# Design review: a minibinder against a NodB homology domain protein

The starting design is a 93-residue minibinder that meets its target, a NodB homology domain-containing protein from Bacillota, through three helices and adjoining loops. All structures and binding effects here are computed rather than measured, and may be mistaken.

Target sequence: MNNFPDKKTIYLTFDDGPSKNTIKILDILKKYKVKATFFVCGNTTEFGKKVYKRIVNEGHAIGNHTFSHNYKVIYSSEEAFLKDLKKLENFLFSVAGVKPKIIRFPGGSNTSIGKKYGGIKLTERLTTKVLLDGYQYFDWNVSSRDATKVTQDKEIIINSVLQDVKDGGNIVLFHDSWPKTTTVEALPTIIEELLKRGYRFDILTKDSFYVHFL

Starting design: MITEDELSEFRYSNQRRMFALFKKFLRREGYEVDKDASEEEFEELAAGFLEIVMENLSESYTSVDPDEVQRGFRRLLRRARRRGRRVLRRPRR

Computed backbone of the complex, before any changes:
Amino acid sequence: MNNFPDKKTIYLTFDDGPSKNTIKILDILKKYKVKATFFVCGNTTEFGKKVYKRIVNEGHAIGNHTFSHNYKVIYSSEEAFLKDLKKLENFLFSVAGVKPKIIRFPGGSNTSIGKKYGGIKLTERLTTKVLLDGYQYFDWNVSSRDATKVTQDKEIIINSVLQDVKDGGNIVLFHDSWPKTTTVEALPTIIEELLKRGYRFDILTKDSFYVHFL
Amino acid sequence: MITEDELSEFRYSNQRRMFALFKKFLRREGYEVDKDASEEEFEELAAGFLEIVMENLSESYTSVDPDEVQRGFRRLLRRARRRGRRVLRRPRR
């Protein structure tokens, strides 16, 4: 029961934050008056707590990318995954007053790394289980390719997004981890061009358009 | 010295765990981060190490050659010391 948008729509998504780059991205989003979705990991420092609050207070969606992002741990069993997910959920509630109902699996729902640690049946069971538990998970249909290198060339990031967006819903994968400085630098050009092309920007919610690889 | 399991944990963990592991790897080589080093200097060194890990991944991106990483890591550390930057120092006993 997917909920396709009525107009061509960009869902900017950022995995692995918060980092210093998350702050810079938030500043850019504010300048262009667009909202995005951040699939965050655990960061218990005062810096991390401040960023979570800012994401929520400025109207962006916050999603659960697991507390540890540790593939060996989270993909060792169904129980280990859910424990790590719940740890972040409880932490975000204590810090920012939200329990995210949207998640993204580290590596995507079809992760080959996750299959290495837990076997192919684990990832299939996890996708079913999180849906039954009332979450929605999100993969992507547009990749920025910002993670094929530690710090990807800015022009590759720009071109990957602008060449691959289509009519309908576009869930765009970026990362805002600490080395993704060129993702930050690419973002203004991407937003400006997509606005010129008539795309609207929106956040992901439990009931919004989704992409599932499994 | 650095194992394949530790490299997997390093590249597949959140930032806090990645930096904690990187500092552990530094200590095994007889170094610690200079308390006066800028955050940028530390992150540049850590990024250099992450690039070495990524350059030595198998074609399937599922395993890493720890011996090649270890050799690259030692090269990285020697270059950081030669630059006269104080990002690294020998730990006090």
């Amino acid at each position: 029961m997917n909920n396709f948008p009525d107009k061509k729509t960009i869902y900017l998504t950022f995995d692995d934050g918060p980092s210093k780059n998350t702050i810079k991205i938030l500043d850019i989003l504010k300048k262009y008056k667009v909202k995005a979705t951040f699939f965050v990991c655990g960061n218990t420092t005062e810096f991390g707590k401040k960023v979570y609050k800012r994401i929520v207070n400025e109207g962006h969606a916050i999603g659960n990318h697991t507390f540890s992002h540790n593939y060996k741990v989270i993909y060792s069993s169904e129980e280990a995954f859910l424990k790590d997910l719940k740890k972040l959920e409880n932490f975000l509630f204590s810090v920012a007053g939200v329990k995210p109902k949207i998640i993204r699996f580290p590596g995507g729902s079809n992760t080959s790394i996750g299959k290495k640690y837990g076997g192919i049946k684990l990832t299939e069971r996890l996708t079913t289980k999180v849906l039954l538990d009332g979450y929605q998970y999100f993969d992507w249909n547009v990749s920025s390719r910002d993670a094929t290198k530690v710090t990807q060339d800015k022009e590759i990031i720009i071109n990957s997004v602008l060449q691959d967006v289509k009519d309908g819903g576009n869930i765009v994968l970026f990362h805002d981890s600490w080395p993704k400085t060129t993702t930050v630098e690419a973002l203004p050009t991407i937003i400006e061009e997509l606005l010129k092309r008539g795309y609207r920007f929106d956040i992901l919610t439990k009931d919004s358009f989704y992409v599932h690889f499994l | 010295m650095i194992t394949e399991d530790e490299l997997s944990e390093f590249r597949y963990s959140n930032q806090r765990r990645m930096f904690a592991l990187f500092k552990k790897f530094l200590r095994r080589e007889g170094y610690e981060v200079d308390k006066d080093a800028s955050e940028e200097e530390f992150e540049e060194l850590a990024a250099g190490f992450l690039e070495i890990v990524m350059e030595n991944l198998s074609e399937s991106y599922t395993s890493v050659d720890p011996d090649e990483v270890q050799r690259g890591f030692r090269r990285l550390l020697r270059r950081a010391r030669r630059r006269g930057r104080r990002v690294l120092r020998r730990p006090r006993r």

Binder helices 2 and 3 gather around target Trp178, a loop residue contacted by Gln15, Met18, Phe19, Glu43, Ala46 and Ala47. Helix 3 also reaches target Lys20 and Val150. On helix 1, Asp5 forms a salt bridge with target Lys72, while Ser8 and Glu9 hydrogen-bond to target Tyr117 and Asn70, respectively. Binder Tyr12 and Asn14 lie along the target stretch from Phe67 to Tyr71.

Each round modifies the incumbent, the best design so far, and is judged against it.

## Round 1: N14S

N14S, placed in the starting design, appears unfavorable to predicted binding. Binder Asn14, in the loop after helix 1, hydrogen-bonds to the backbone of target Phe67 and lies against Ser68, with which it shares a backbone hydrogen bond. The serine variant cannot be placed reliably on the target. Serine may be too short to reach Phe67, and the starting design stays.

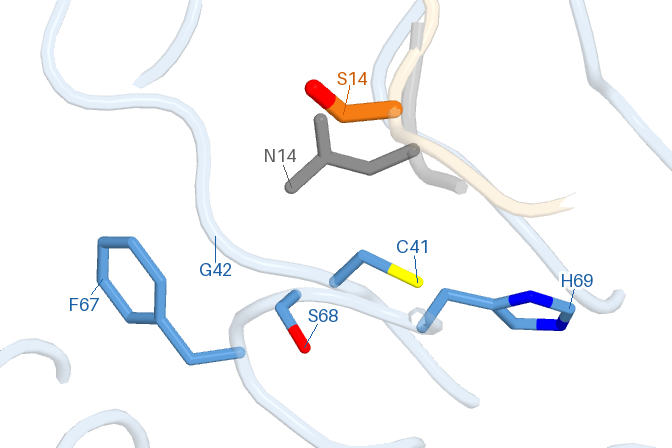
N14S, with the old side chain in gray, the new in orange, and target residues including Phe67, Ser68 and His69 in blue. Each close-up shows one of several predicted models, with close polar atoms joined by dashes; a bond that most other predictions lack is treated as absent in the text.

## Round 2: Y12L

Against the incumbent, Y12L is predicted to bind about equally well. Binder Tyr12, on helix 1, rests against target Tyr71 and Ile113 and makes backbone hydrogen bonds with His69 and Asn70. With leucine, the binder repositions: Leu12 meets target Val150 and Pro179, and binder Arg11, Ser13 and Glu51 find new contacts. These may offset what is lost. The change is not kept.

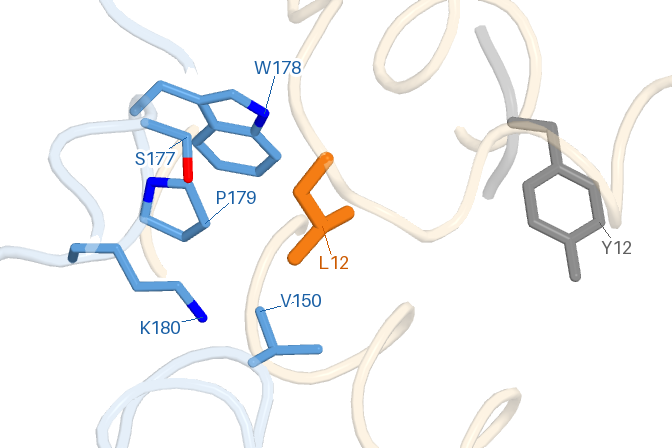
Y12L near target Val150, Trp178 and Pro179, with the old binder overlaid on the new pose.

## Round 3: A46Q+T62F

A46Q+T62F shifts computed binding unfavorably. Binder Ala46, on helix 3, sits against target Trp178, while binder loop residue Thr62 touches target Ile113 and makes a backbone hydrogen bond to Lys116. The variant has no dependable pose. Both replacements are larger and could crowd the interface, but neither can be blamed individually. Both are dropped.

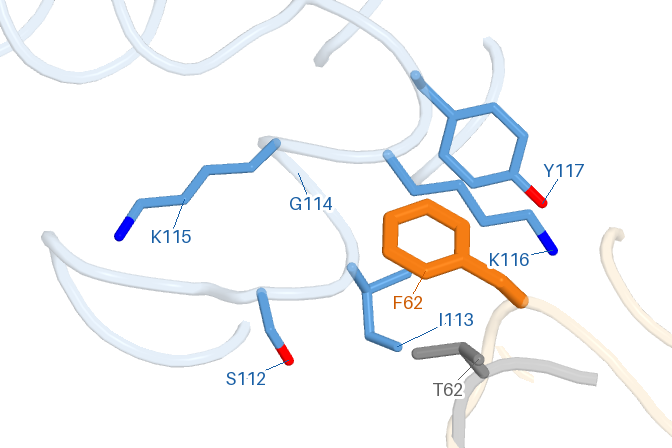
T62F near target Ile113 and Lys116, with the variant overlaid on the earlier design's pose.

## Round 4: S8L

S8L is predicted to make the binder far stickier toward the target. Binder Ser8, on helix 1, hydrogen-bonds to target Tyr117, whereas leucine only grazes Lys116 and Tyr117. Elsewhere, binder Tyr12 gains a backbone hydrogen bond with target Tyr71, and binder Met54 settles against target Lys149 and Val150.

Leucine's own contacts hardly explain so large a gain. It favors helices more than serine does, so it may steady helix 1. The S8L variant becomes the incumbent.

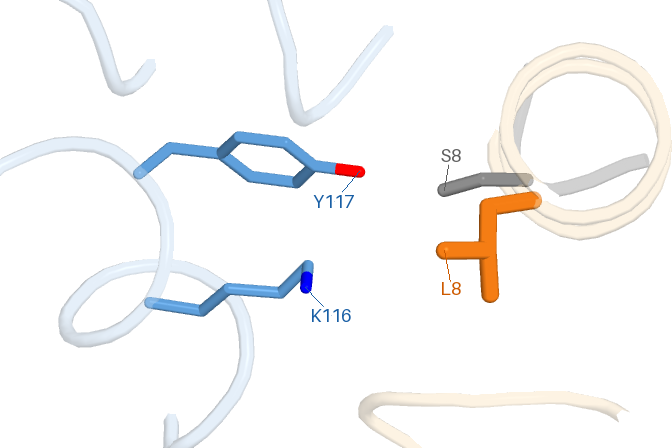
S8L beside target Lys116 and Tyr117.

## Round 5: F19R

F19R seems strongly unfavorable to modelled binding. Binder Phe19, on helix 2, lies against target Trp178, and with arginine the binder's placement becomes uncertain. A flexible, charged side chain is probably a poor substitute for a phenyl ring against this indole. Phe19 stays.

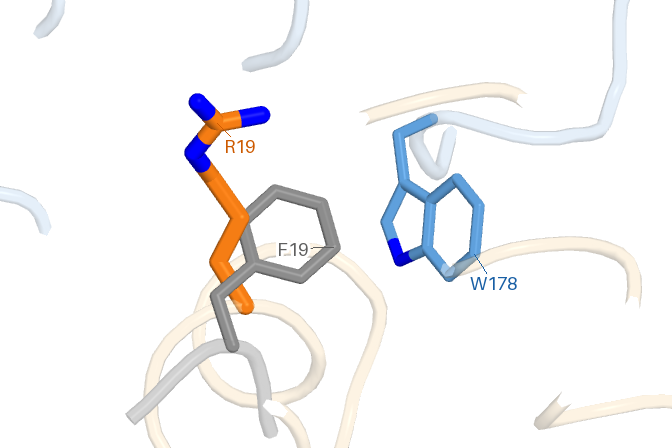
F19R beside target Trp178, with the variant overlaid on the earlier design's pose.

## Round 6: M18I

Compared with the incumbent, M18I comes out far worse in predicted binding. Binder Met18, on helix 2, only brushes target Trp178 in the incumbent. Isoleucine makes fuller contact, but the binder moves. Helix 3 gains interactions with target Lys20, Lys149 and Val150, while binder Tyr12 and Asn14 lose their hydrogen bonds to the backbones of target Tyr71 and Phe67.

The β-branched side chain may fit against Trp178 only at the expense of those bonds. The change is rejected.

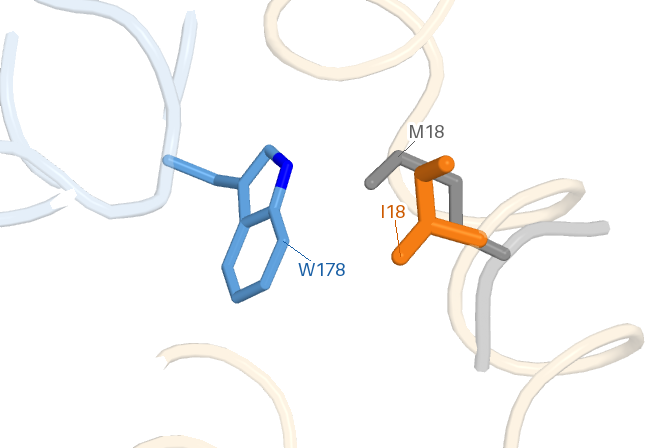
M18I beside target Trp178, with the old binder overlaid on the new pose.

## Round 7: Y61G

Y61G moves predicted binding in a favorable direction. This binder loop position has only marginal contact with target Ile113, as either tyrosine or glycine. Binder Met18 gains packing against target Trp178 as Ala46 loses it. Binder Glu51 gains a hydrogen bond to the backbone of target Val150, while binder Asn14 loses its bond to target Phe67.

These exchanges do not clearly explain the result, though glycine may let the loop relax. Y61G joins S8L in the incumbent.

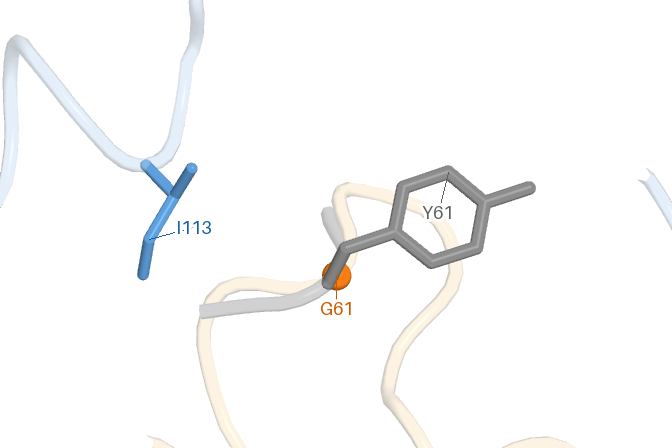
Y61G beside target Ile113.

## Round 8: E51D

E51D leaves the binder about as sticky as before in the prediction. Binder Glu51, on helix 3, touches target Val150 and hydrogen-bonds to its backbone. The shorter aspartate keeps the charge and the contact but loses the bond, which suggests that the bond contributes little. The incumbent keeps Glu51.

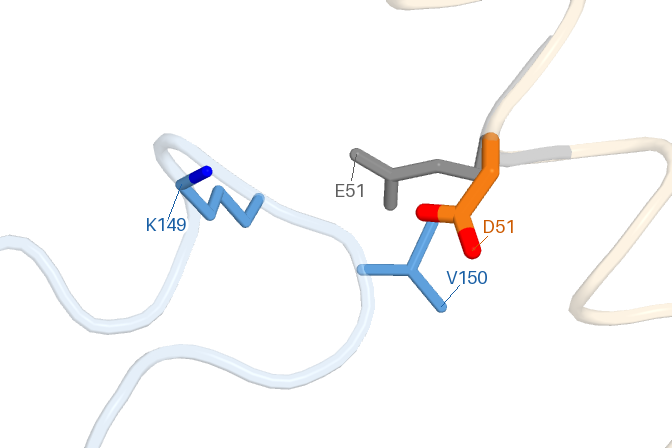
E51D beside target Lys149 and Val150.

## Round 9: Q15K+E51L

Q15K+E51L looks highly unfavorable to computed binding. Binder Gln15, on helix 2, rests on target Trp178, and binder Glu51 engages target Val150. No trustworthy pose emerges for the variant. Lysine adds a charge beside the indole, while leucine removes the carboxylate that aspartate preserves in round 8. Either could be responsible, and neither is kept.

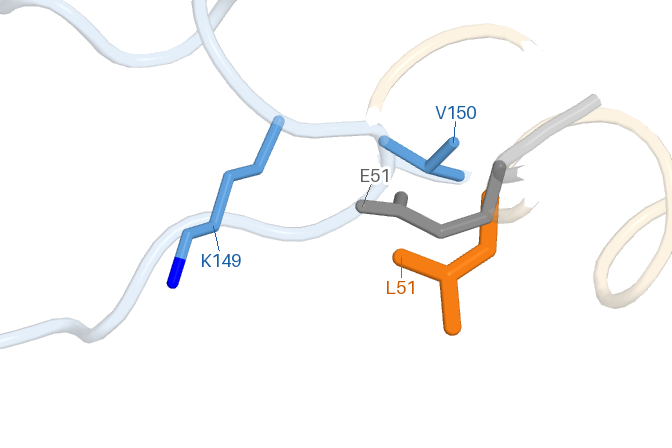
E51L beside target Lys149 and Val150.

## Round 10: F19M+E43M

Set against the incumbent, F19M+E43M is expected to bind far worse. Binder Phe19 and Glu43 contact target Trp178 from helices 2 and 3. Both methionines do so too, but in an altered pose. Binder Phe10 and Gln15 find new partners, while Glu9, Tyr12 and Asn14 lose interactions with target Asn70, Tyr71 and Ser68, respectively.

Merely touching Trp178 seems insufficient, and the original ring or charge may help orient the binder. The pair is discarded.

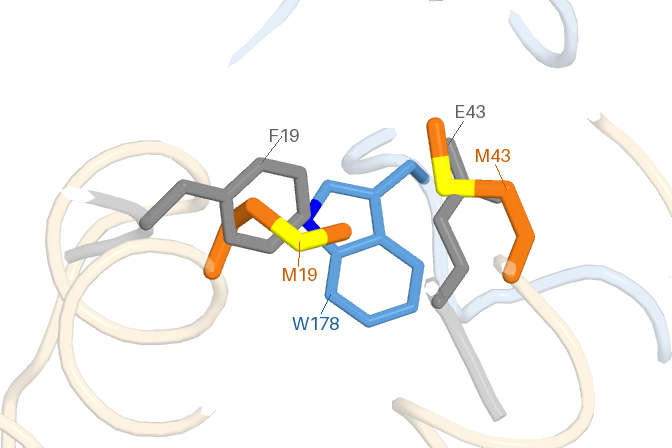
F19M+E43M around target Trp178.

## Round 11: R16E+M18Q

R16E+M18Q shifts modelled binding favorably. Both positions are on helix 2. Where binder Arg16 scarcely reaches target Thr44, glutamate lies along Asn43, Thr44 and Thr45 and hydrogen-bonds to the side chain and backbone of Thr44. Binder Gln18 replaces methionine's packing against target Trp178 with a hydrogen bond.

Binder Asn14 also gains bonds to the backbones of target Gly42 and Phe67, although some other hydrogen bonds disappear. Both new side chains can accept hydrogen bonds, which plausibly suits the threonine loop and the indole NH, but their contributions cannot be separated. Both enter the incumbent.

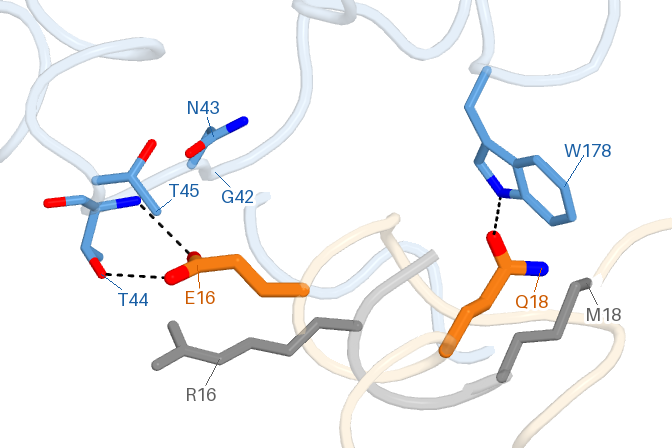
R16E+M18Q with target Asn43, Thr44, Thr45 and Trp178.

## Round 12: N14Y+A46W

N14Y+A46W is predicted to render the binder far less sticky. In the binder loop, Tyr14 touches target Cys41 and His69 but lacks asparagine's hydrogen bonds to Gly42, Phe67 and Ser68. On helix 3, Trp46 keeps alanine's contact with target Trp178 and adds Pro179. Binder Glu16 loses its bond to the backbone of target Thr44.

The added bulk apparently fails to compensate for a disrupted polar network, though neither change is tested alone. The incumbent stands.

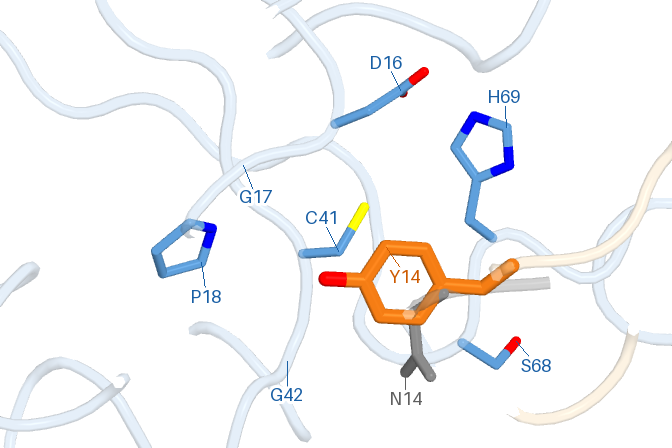
N14Y among target residues including Cys41, Gly42, Ser68 and His69.

## Round 13: Y12H

Y12H seems largely inconsequential for predicted binding. On helix 1, histidine retains the backbone hydrogen bond to target His69 and the contact with Tyr71, but gives up Ile113 and the bond with Asn70. Binder Asn14 and Glu16 also lose some packing. Together with Y12L, this suggests that tyrosine is not essential here. The change is not adopted.

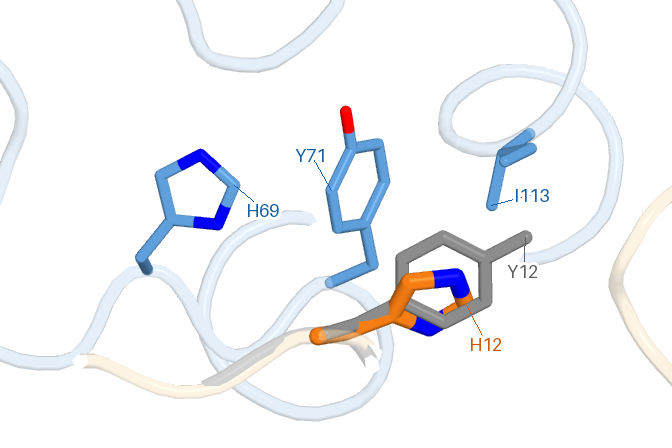
Y12H beside target His69, Tyr71 and Ile113.

## Round 14: S13N+E16Y

Relative to the incumbent, S13N+E16Y gives worse computed binding. Binder loop residue Ser13 skims target Ser68, His69 and Asn70, and asparagine makes firmer contact with Asn70. Binder Tyr16, however, finds no lasting partner in place of glutamate's hold on the target Thr44 loop. Binder Asn14 trades its bonds to target Gly42 and Phe67 for a bond to Ser68. Loss of the carboxylate is a plausible cause, and neither change is kept.

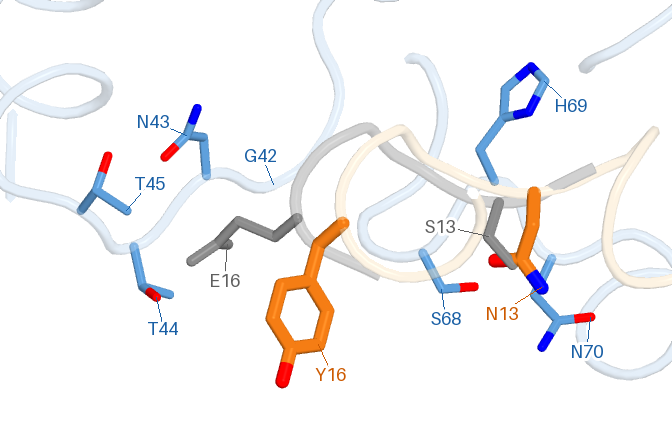
S13N+E16Y with target Gly42 to Thr45 and Ser68 to Asn70.

## Round 15: S13N+E16H

S13N+E16H moves predicted binding in an unfavorable direction. Binder Asn13 again meets target Asn70, while binder His16 keeps none of glutamate's contacts around target Thr44. Binder Asn14 again loses its bond to target Gly42. Neither ring appears to replace glutamate, but both variants carry S13N, which could also be costly. The incumbent is unchanged.

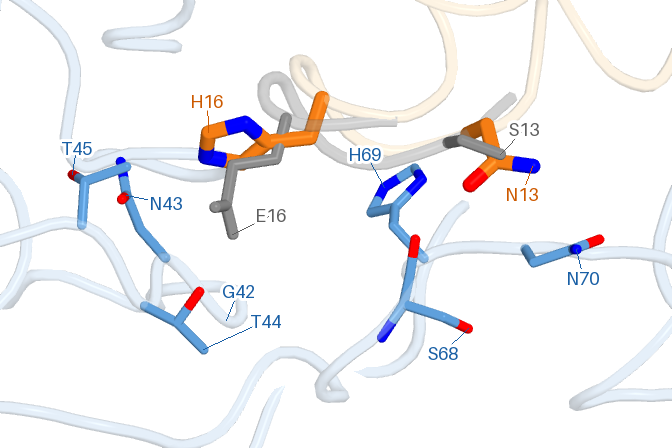
S13N+E16H with target Gly42 to Thr45 and Ser68 to Asn70.

## The resulting design

The best design overall carries S8L+R16E+M18Q+Y61G. It is predicted to bind far better than the start, and its interface is modelled with confidence.

Final design: MITEDELLEFRYSNQERQFALFKKFLRREGYEVDKDASEEEFEELAAGFLEIVMENLSESGTSVDPDEVQRGFRRLLRRARRRGRRVLRRPRR

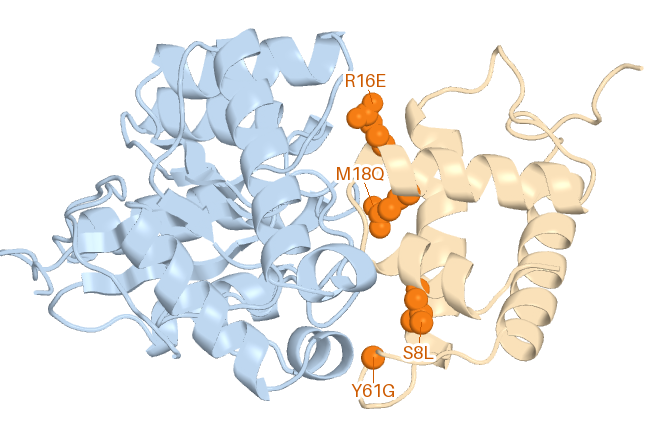
The whole final complex, with the target in pale blue, the binder in pale orange, and side chains that differ from the start as orange spheres.

## What this target wants from a binder

The predictions favor a close fit around target Trp178: an aromatic ring at binder Phe19, small side chains at Ala46 and Ala47, packing from Gln15 and Leu50, and a hydrogen-bonding amide at Gln18. Binder Glu43 joins this cluster and forms a salt bridge with target Lys20. Phe19 has the most direct support, while the other preferences rest on paired changes or contacts alone.

They also favor polar side chains that reach the target's loop backbones, with binder Asn14 at target Gly42, Phe67 and Ser68, and binder Glu16 at target Thr44. In the final model, binder Asp5 pairs with target Lys72, and the binder's hydrophobic Leu50 and Met54 cover target Val150. Binder Leu8 and Gly61 improve predicted binding with little direct contact, possibly through the binder's own conformation.

Binder position 12 tolerates leucine or histidine, and position 51 tolerates aspartate. The predictions argue against serine at 14, isoleucine at 18 and arginine at 19. Less certainly, because the changes come in pairs, they disfavor bulk at 14, 46 and 62, rings at 16, and the combinations Q15K+E51L and F19M+E43M. Extra packing appears to be a poor trade when it costs the hydrogen bonds around binder Asn14.